Interviewer: What surface of the target does the binder cover?

Designer: The target is a phage protein from Acinetobacter, possibly a single domain of it. Our 94-residue minibinder lies across several helices and an adjoining loop, where aromatic and aliphatic side chains sit among acidic ones. All the structures and binding effects we discuss are computed, not measured.

Interviewer: The target sequence is: MKITLLEVQKVFTDMLNHRISREQAEAWAATKMNALDNNELFFDPATTEDLLWEAVLYLSGIGLKIAPDKYMENEDGIKEMFDSYWN

The starting binder is: PISEEEKKEILEEIEKIVEEVEKMAGEGKSPKRMAKFIKDKIDELEEKGGYDLENLKKALLQGLAIYIRFKNKNPEKVEEYREKLVEFVEILLQ

A model of the two together, with the target as the first chain:
Amino acid sequence: MKITLLEVQKVFTDMLNHRISREQAEAWAATKMNALDNNELFFDPATTEDLLWEAVLYLSGIGLKIAPDKYMENEDGIKEMFDSYWN
Amino acid sequence: PISEEEKKEILEEIEKIVEEVEKMAGEGKSPKRMAKFIKDKIDELEEKGGYDLENLKKALLQGLAIYIRFKNKNPEKVEEYREKLVEFVEILLQ
């Protein structure tokens, strides 16, 4: 299974623009995490491995709630992470 | 039932995990080694206590990503997440 900069960027922007839910982003990240755990995840380009790996970790918990109507990370937090990676 | 002492014990263990991750980072250990340490410690705690801590594991790994990214650039974001993590644990175990 492959993971790319554009793919992760699209997941972030789709989530921030409400084209996908946090739970959908989390499920996407869970699929990548499973491939990673089985040594079947390949980073394209390989030089971005650390960035893409960190992004997958971050997104794997993006649906976690601290209260019924409150996520662990708010939209400002998501924007800060995205900006730290791509801006 | 989960006692206040058990909850406090889990919070203390999390604090130890965070301290060791910070130590590993200072020693130049890779983020992947830090993530493995987190996974192994939560798995150990889950087995010992009979808890389902998969969501806690996700929260700690998300916290690791935040820590790596912002520890030098915006330490307030790291501290904010640590506070939320404490709150998360209190709810998770009740």

If we make Lys32→Asn/Gln62→Trp/Phe70→Arg in the binder, do we lose affinity?

Designer: Yes, predicted affinity falls. In helix 2, Asn32 loses the salt bridge to target Glu49. In helix 3, Trp62 reaches more surface but drops a hydrogen bond to the backbone of target Tyr58, while Arg70 trades packing on target Glu80, Met81 and Ser84 for a salt bridge to Glu80. Any of these could contribute. The start remains the best design so far, and we build on it until something beats it.

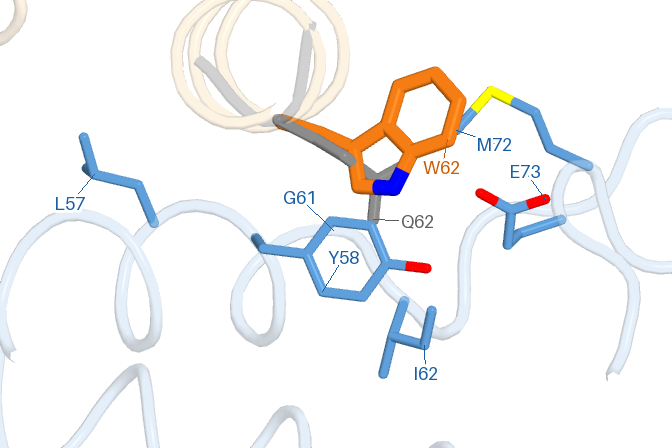
Gln62→Trp near target Tyr58, Met72 and Glu73, with the old side chain gray, the new one orange and target residues blue. Dashes in these pictures mark polar contacts in a single prediction; a bond that most other predictions lack is treated as absent in the text.

Interviewer: Does Ala65→Pro/Ile68→Gln/Arg69→Lys tend to improve or spoil binding?

Designer: It is predicted to spoil it. Lys69 still rests against target Met81, Ser84 and Tyr85 but lacks arginine's salt bridge to target Glu54, which Gln68 continues to touch. Pro65 adds contacts, yet proline lacks a backbone hydrogen-bond donor and may strain helix 3.

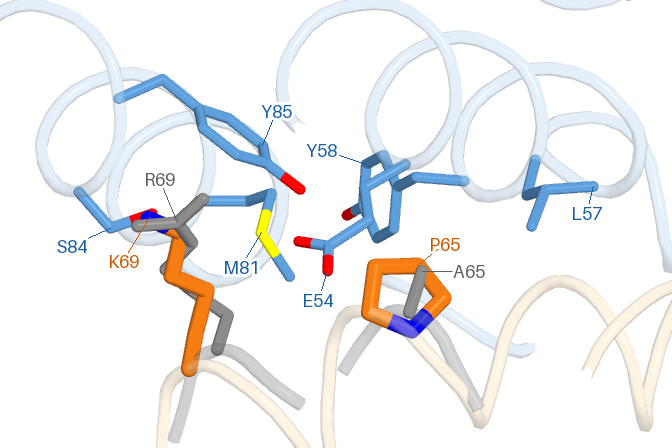
Arg69→Lys and Ala65→Pro beside target Glu54, Tyr58 and Tyr85.

Interviewer: True or false: Gln62→Asn/Ile68→Val/Leu93→Tyr costs some binding.

Designer: True, modelled binding is lost. Asn62 keeps the hydrogen bond to target Tyr58 but leaves target Gly61, and the smaller Val68 only grazes target Glu54. Binder position 93 has no lasting contact either way. These modest changes do not clearly explain the loss.

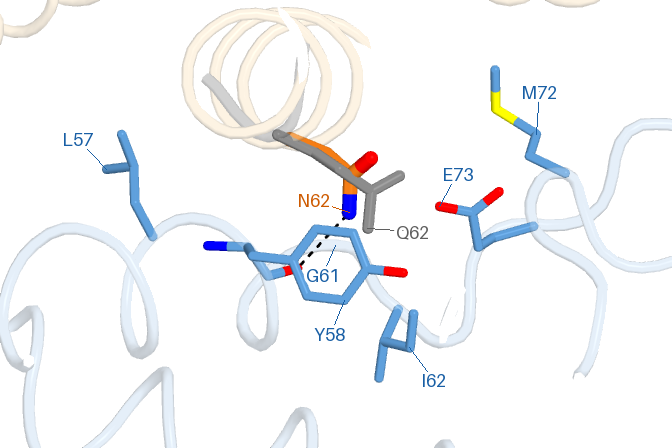
Gln62→Asn beside target Tyr58 and Gly61.

Interviewer: Is Lys77→Gln/Glu87→Leu a favourable change?

Designer: It is predicted to be neutral. In helix 4, Gln77 gives up salt bridges to target Glu73 and Glu80, and Leu87 comes away from target Ile66. Salt bridges often add little when water competes for the charges, which may apply here. Neutral mutations are not carried forward.

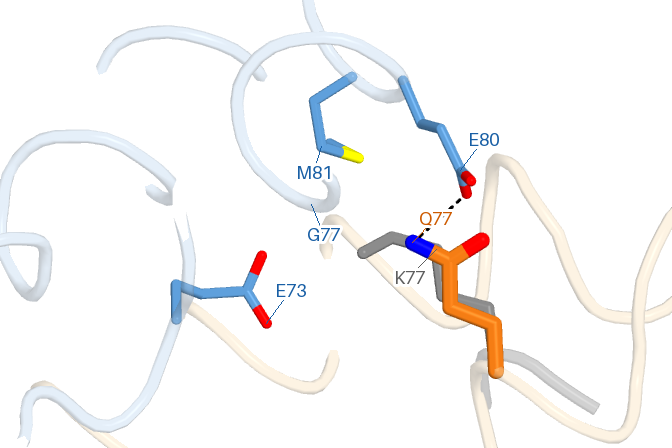
Lys77→Gln near target Glu73, Gly77 and Glu80.

Interviewer: How does Leu61→Phe/Ala65→Tyr affect recognition of the target?

Designer: Predicted recognition suffers badly. Phe61 touches target Leu57, as leucine does. Ala65 sits against target Tyr58, whereas tyrosine also meets target Glu54, Ala55 and Met81, and helix 2 loses contacts with target Trp53 and Glu49. The added bulk may keep the binder from seating properly.

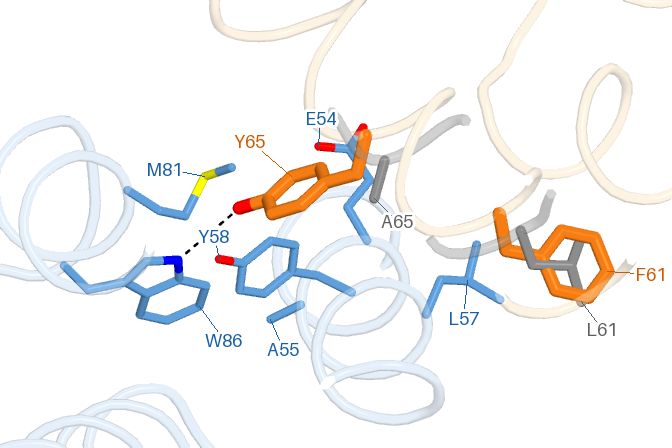
Ala65→Tyr and Leu61→Phe against target Glu54, Leu57, Tyr58 and Met81.

Interviewer: Does Lys32→Tyr/Ala65→Trp leave binding unchanged?

Designer: No, computed binding goes down sharply. The binder cannot be placed reliably, so its new contacts are unknown. Tyr32 cannot reproduce lysine's salt bridge to target Glu49, and a second poor result with a large ring at binder position 65 suggests limited room there.

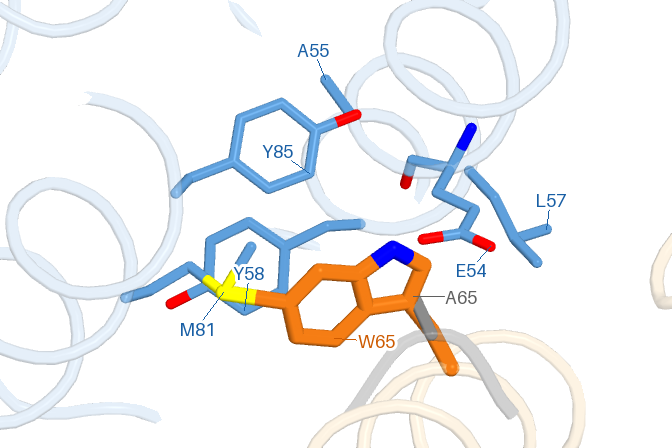
Ala65→Trp with target Glu54, Tyr58 and Met81.

Interviewer: If we make Gln62→Phe/Ile68→Val, do we lose affinity?

Designer: No, predicted affinity is kept. Phe62 loses the hydrogen bond to target Tyr58 but extends its packing to target Ile62 and Glu73, perhaps in compensation. Val68 still meets target Glu54. That hydrogen bond appears dispensable.

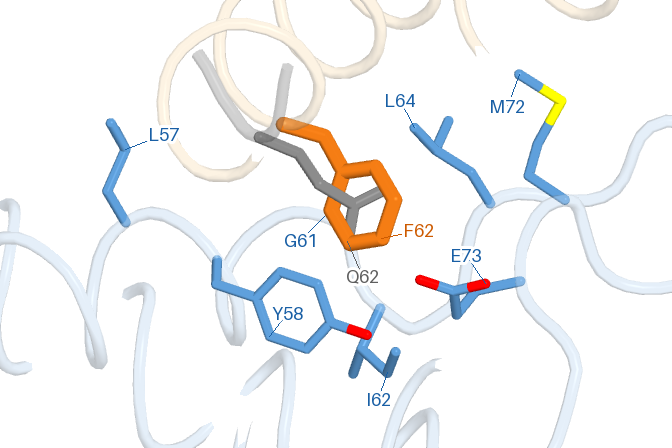
Gln62→Phe among target Tyr58, Gly61, Ile62 and Glu73.

Interviewer: Does Ile66→Gln/Leu85→Ser improve or spoil binding?

Designer: It spoils predicted binding. Gln66 stays on target Tyr58 and gains contact with target Met81 and a hydrogen bond to target Glu73, but binder Lys77 loses its salt bridge to that glutamate. Ser85 loses a faint contact with target Met72. Making two hydrophobic positions polar may cost more than the hydrogen bond repays.

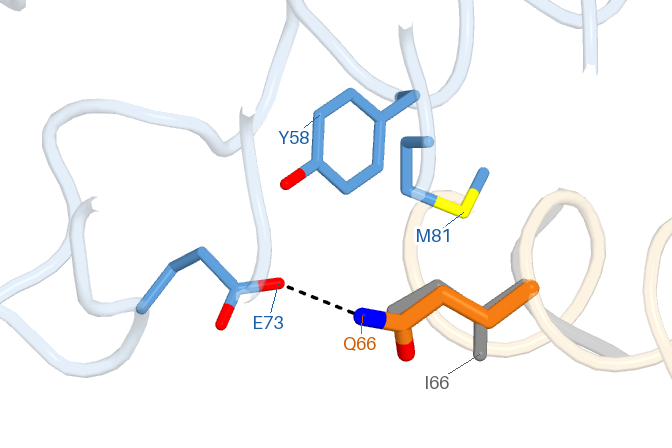
Ile66→Gln beside target Tyr58, Glu73 and Met81.

Interviewer: True or false: Gln62→Met/Leu64→Ala/Phe88→Tyr costs some binding.

Designer: False; binding is expected to hold. Met62 exchanges the hydrogen bond for wider packing, much as phenylalanine does. Ala64 gives up only glancing contacts with target Trp53 and Leu57, while Tyr88 keeps target Met72 but leaves target Leu64. Gains and losses may cancel.

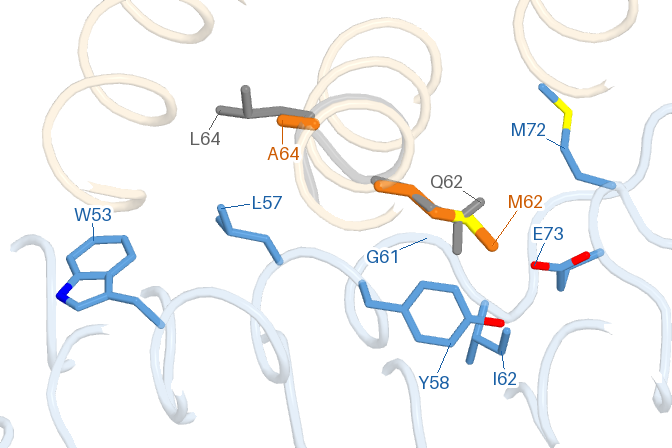
Gln62→Met and Leu64→Ala near target Trp53, Leu57 and Tyr58.

Interviewer: Would you call Leu64→Met/Phe70→Tyr favourable?

Designer: Neither favourable nor harmful, by prediction. Met64 remains marginal, brushing target Leu57. Tyr70 leaves target Ser84 but preserves the ring's packing on target Glu80 and Met81, and adds a hydrogen bond to that glutamate's backbone.

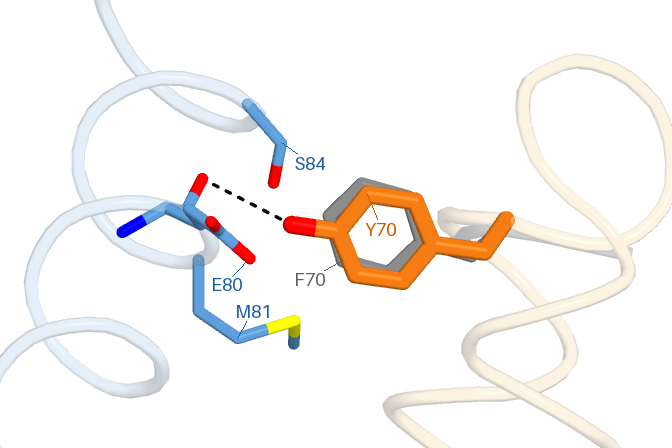
Phe70→Tyr against target Glu80, Met81 and Ser84.

Interviewer: What does Gln62→Asn/Phe70→Met/Ile91→Lys do to recognition?

Designer: Modelled recognition looks essentially the same. Asn62 reproduces glutamine's contacts this time, and Met70 provides a nonpolar surface for target Glu80 and Met81. Lys91 swaps packing against target Ile66 for a hydrogen bond to its backbone.

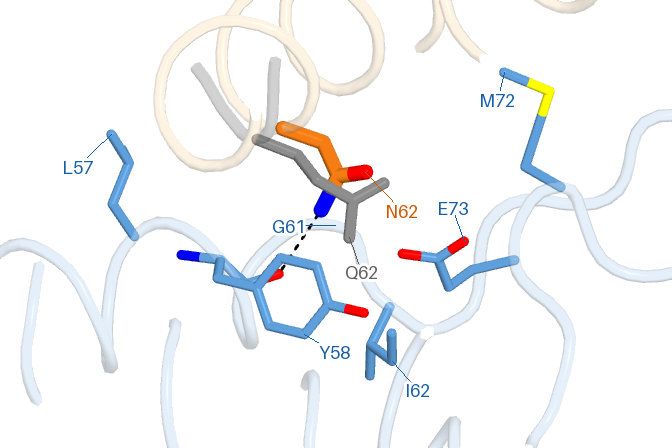
Gln62→Asn with target Tyr58, Gly61 and their neighbours.

Interviewer: Does Gln62→Val/Lys84→Phe leave binding unchanged?

Designer: Yes, predicted binding is about the same. Val62 lies against target Tyr58, Gly61 and Met72 without a hydrogen bond. Phe84 abandons lysine's contacts with target Ile66 and Met72, so those seem nonessential, at least in this combination.

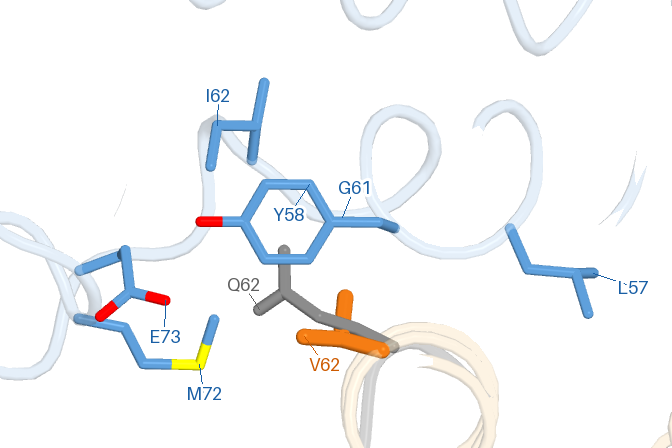
Gln62→Val beside target Tyr58, Gly61 and Met72.

Interviewer: If we make Ile66→Leu/Arg69→Ile/Leu85→Trp, do we lose affinity?

Designer: Yes, computed affinity falls. Leu66 adds contact with target Met81, and Trp85 finds no stable partner on the target. Ile69 retains target Met81 and Tyr85 but loses target Ser84 and the salt bridge to target Glu54. That bridge again looks important, although helix 2 also loses contacts here.

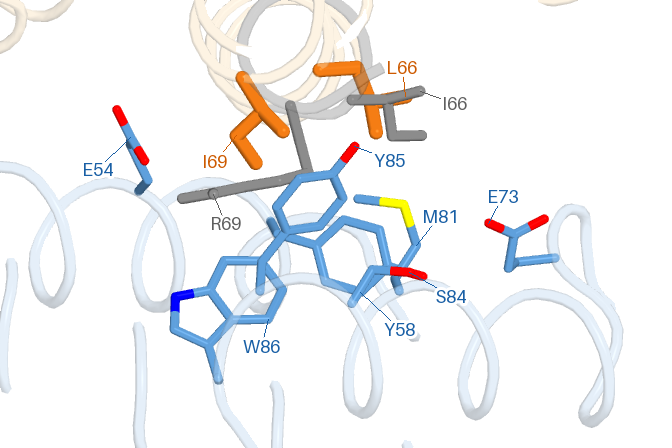
Arg69→Ile and Ile66→Leu near target Glu54, Tyr58, Met81 and Tyr85.

Interviewer: Does Leu61→Gln/Ile91→Tyr tend to improve or spoil binding?

Designer: It is predicted to improve it. Ile91 touches only target Ile66, whereas Tyr91 lies along the target loop from Lys65 through Pro68. Gln61 keeps the contact with target Leu57. The ring's broader coverage is a plausible cause, though the mutations are not separated and helix 2 also shifts its contacts. This becomes the best design so far, and both mutations carry forward.

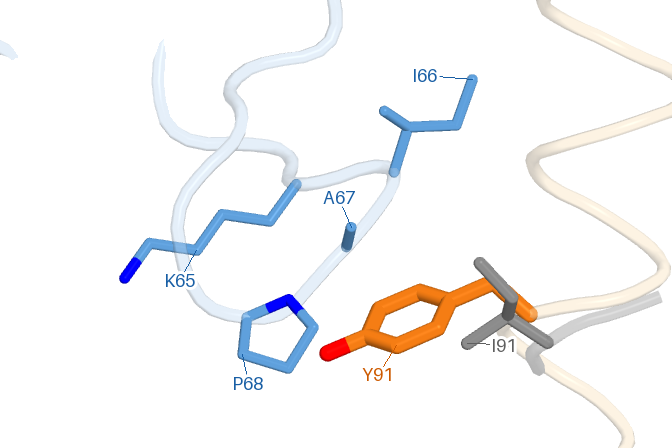
Ile91→Tyr along target Lys65, Ile66, Ala67 and Pro68.

Interviewer: True or false: adding Asn55→Asp/Gln62→Ala/Lys77→Arg costs some binding.

Designer: False; it gains predicted binding. Arg77 keeps the salt bridges to target Glu73 and Glu80, packs against the latter and hydrogen-bonds to the backbone of target Gly77. Arginine's branched, charged tip suits such a cluster of oxygen atoms. Asp55 still touches target Leu64, and Ala62 retains only packing on target Tyr58. Credit cannot be divided, and all three join the best design so far.

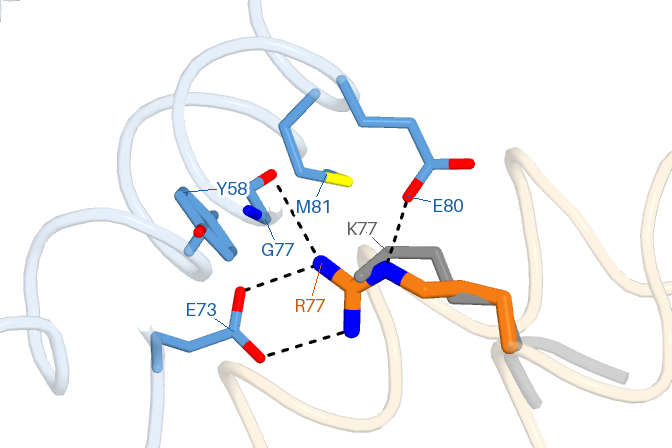
Lys77→Arg among target Glu73, Gly77 and Glu80.

Interviewer: From there, is Ala59→Met/Ile66→Tyr/Tyr91→Leu favourable?

Designer: No, the prediction is unfavourable. Leu91 touches only Ile66 of the target loop. Tyr66 leaves target Met81 and hydrogen-bonds to target Glu73, while binder Arg77 loses its links to target Glu73 and Gly77. Met59 adds contact with target Leu64, apparently too little to compensate.

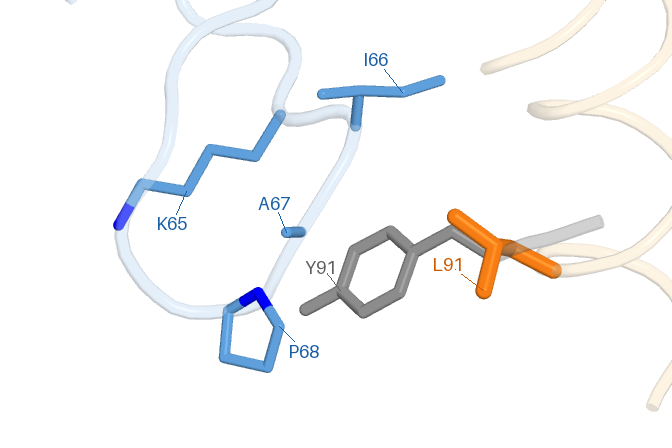
Tyr91→Leu beside target Lys65, Ile66, Ala67 and Pro68.

Interviewer: Does Arg69→Pro/Glu87→Lys leave binding unchanged?

Designer: No, predicted binding goes down against the best design so far. Lys87 still touches target Ile66, but Pro69 loses the salt bridge to target Glu54, a hydrogen bond to the backbone of target Ser84 and most of arginine's packing. It may also distort helix 3.

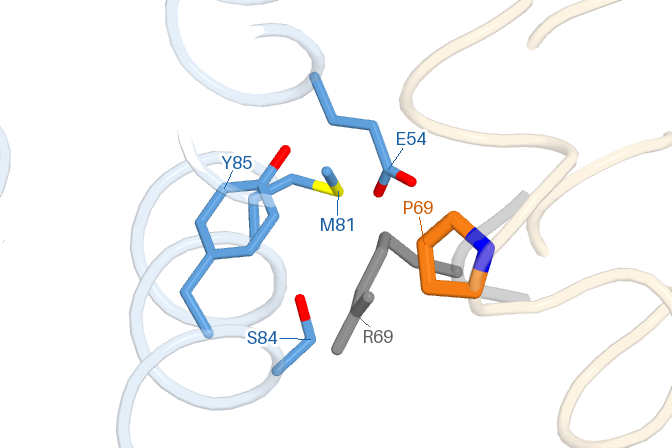
Arg69→Pro near target Glu54, Met81, Ser84 and Tyr85.

Interviewer: Which design is best overall?

Designer: The one carrying Asn55→Asp/Leu61→Gln/Gln62→Ala/Lys77→Arg/Ile91→Tyr. It is predicted to bind far better than the start, with a confidently modelled interface.

Its sequence is: PISEEEKKEILEEIEKIVEEVEKMAGEGKSPKRMAKFIKDKIDELEEKGGYDLEDLKKALQAGLAIYIRFKNKNPERVEEYREKLVEFVEYLLQ

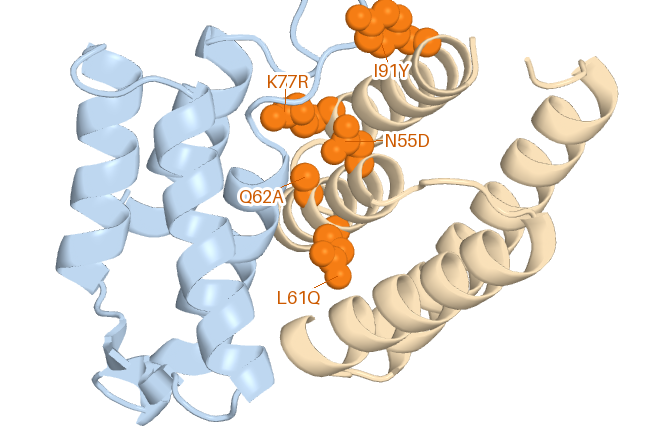
The final complex, with the target pale blue, the binder pale orange and side chains that differ from the start as orange spheres.

Interviewer: What does this target want from a binder?

Designer: The mutations come in groups, so each preference is an inference. On binder helix 3, the predictions favor a small Ala65 against target Tyr58, an aliphatic Ile66 beside it, and Arg69 bridging to target Glu54 while lying across target Met81, Ser84 and Tyr85. Binder position 70 suits phenylalanine, tyrosine or methionine over target Met81. Position 62 is permissive and needs no hydrogen bond.

On helix 4, they favor Arg77 between target Glu73 and Glu80, and the broad ring of Tyr91 along the target loop. Helix 2 shifts around target Trp53 in better and worse designs alike, so its contacts are a poor guide.

The predictions argue against large rings at binder position 65, proline within helix 3, and replacing binder Ile66 or Arg69, even with similar side chains. They favor preserving that closely fitted centre and extending the contacts from helix 4.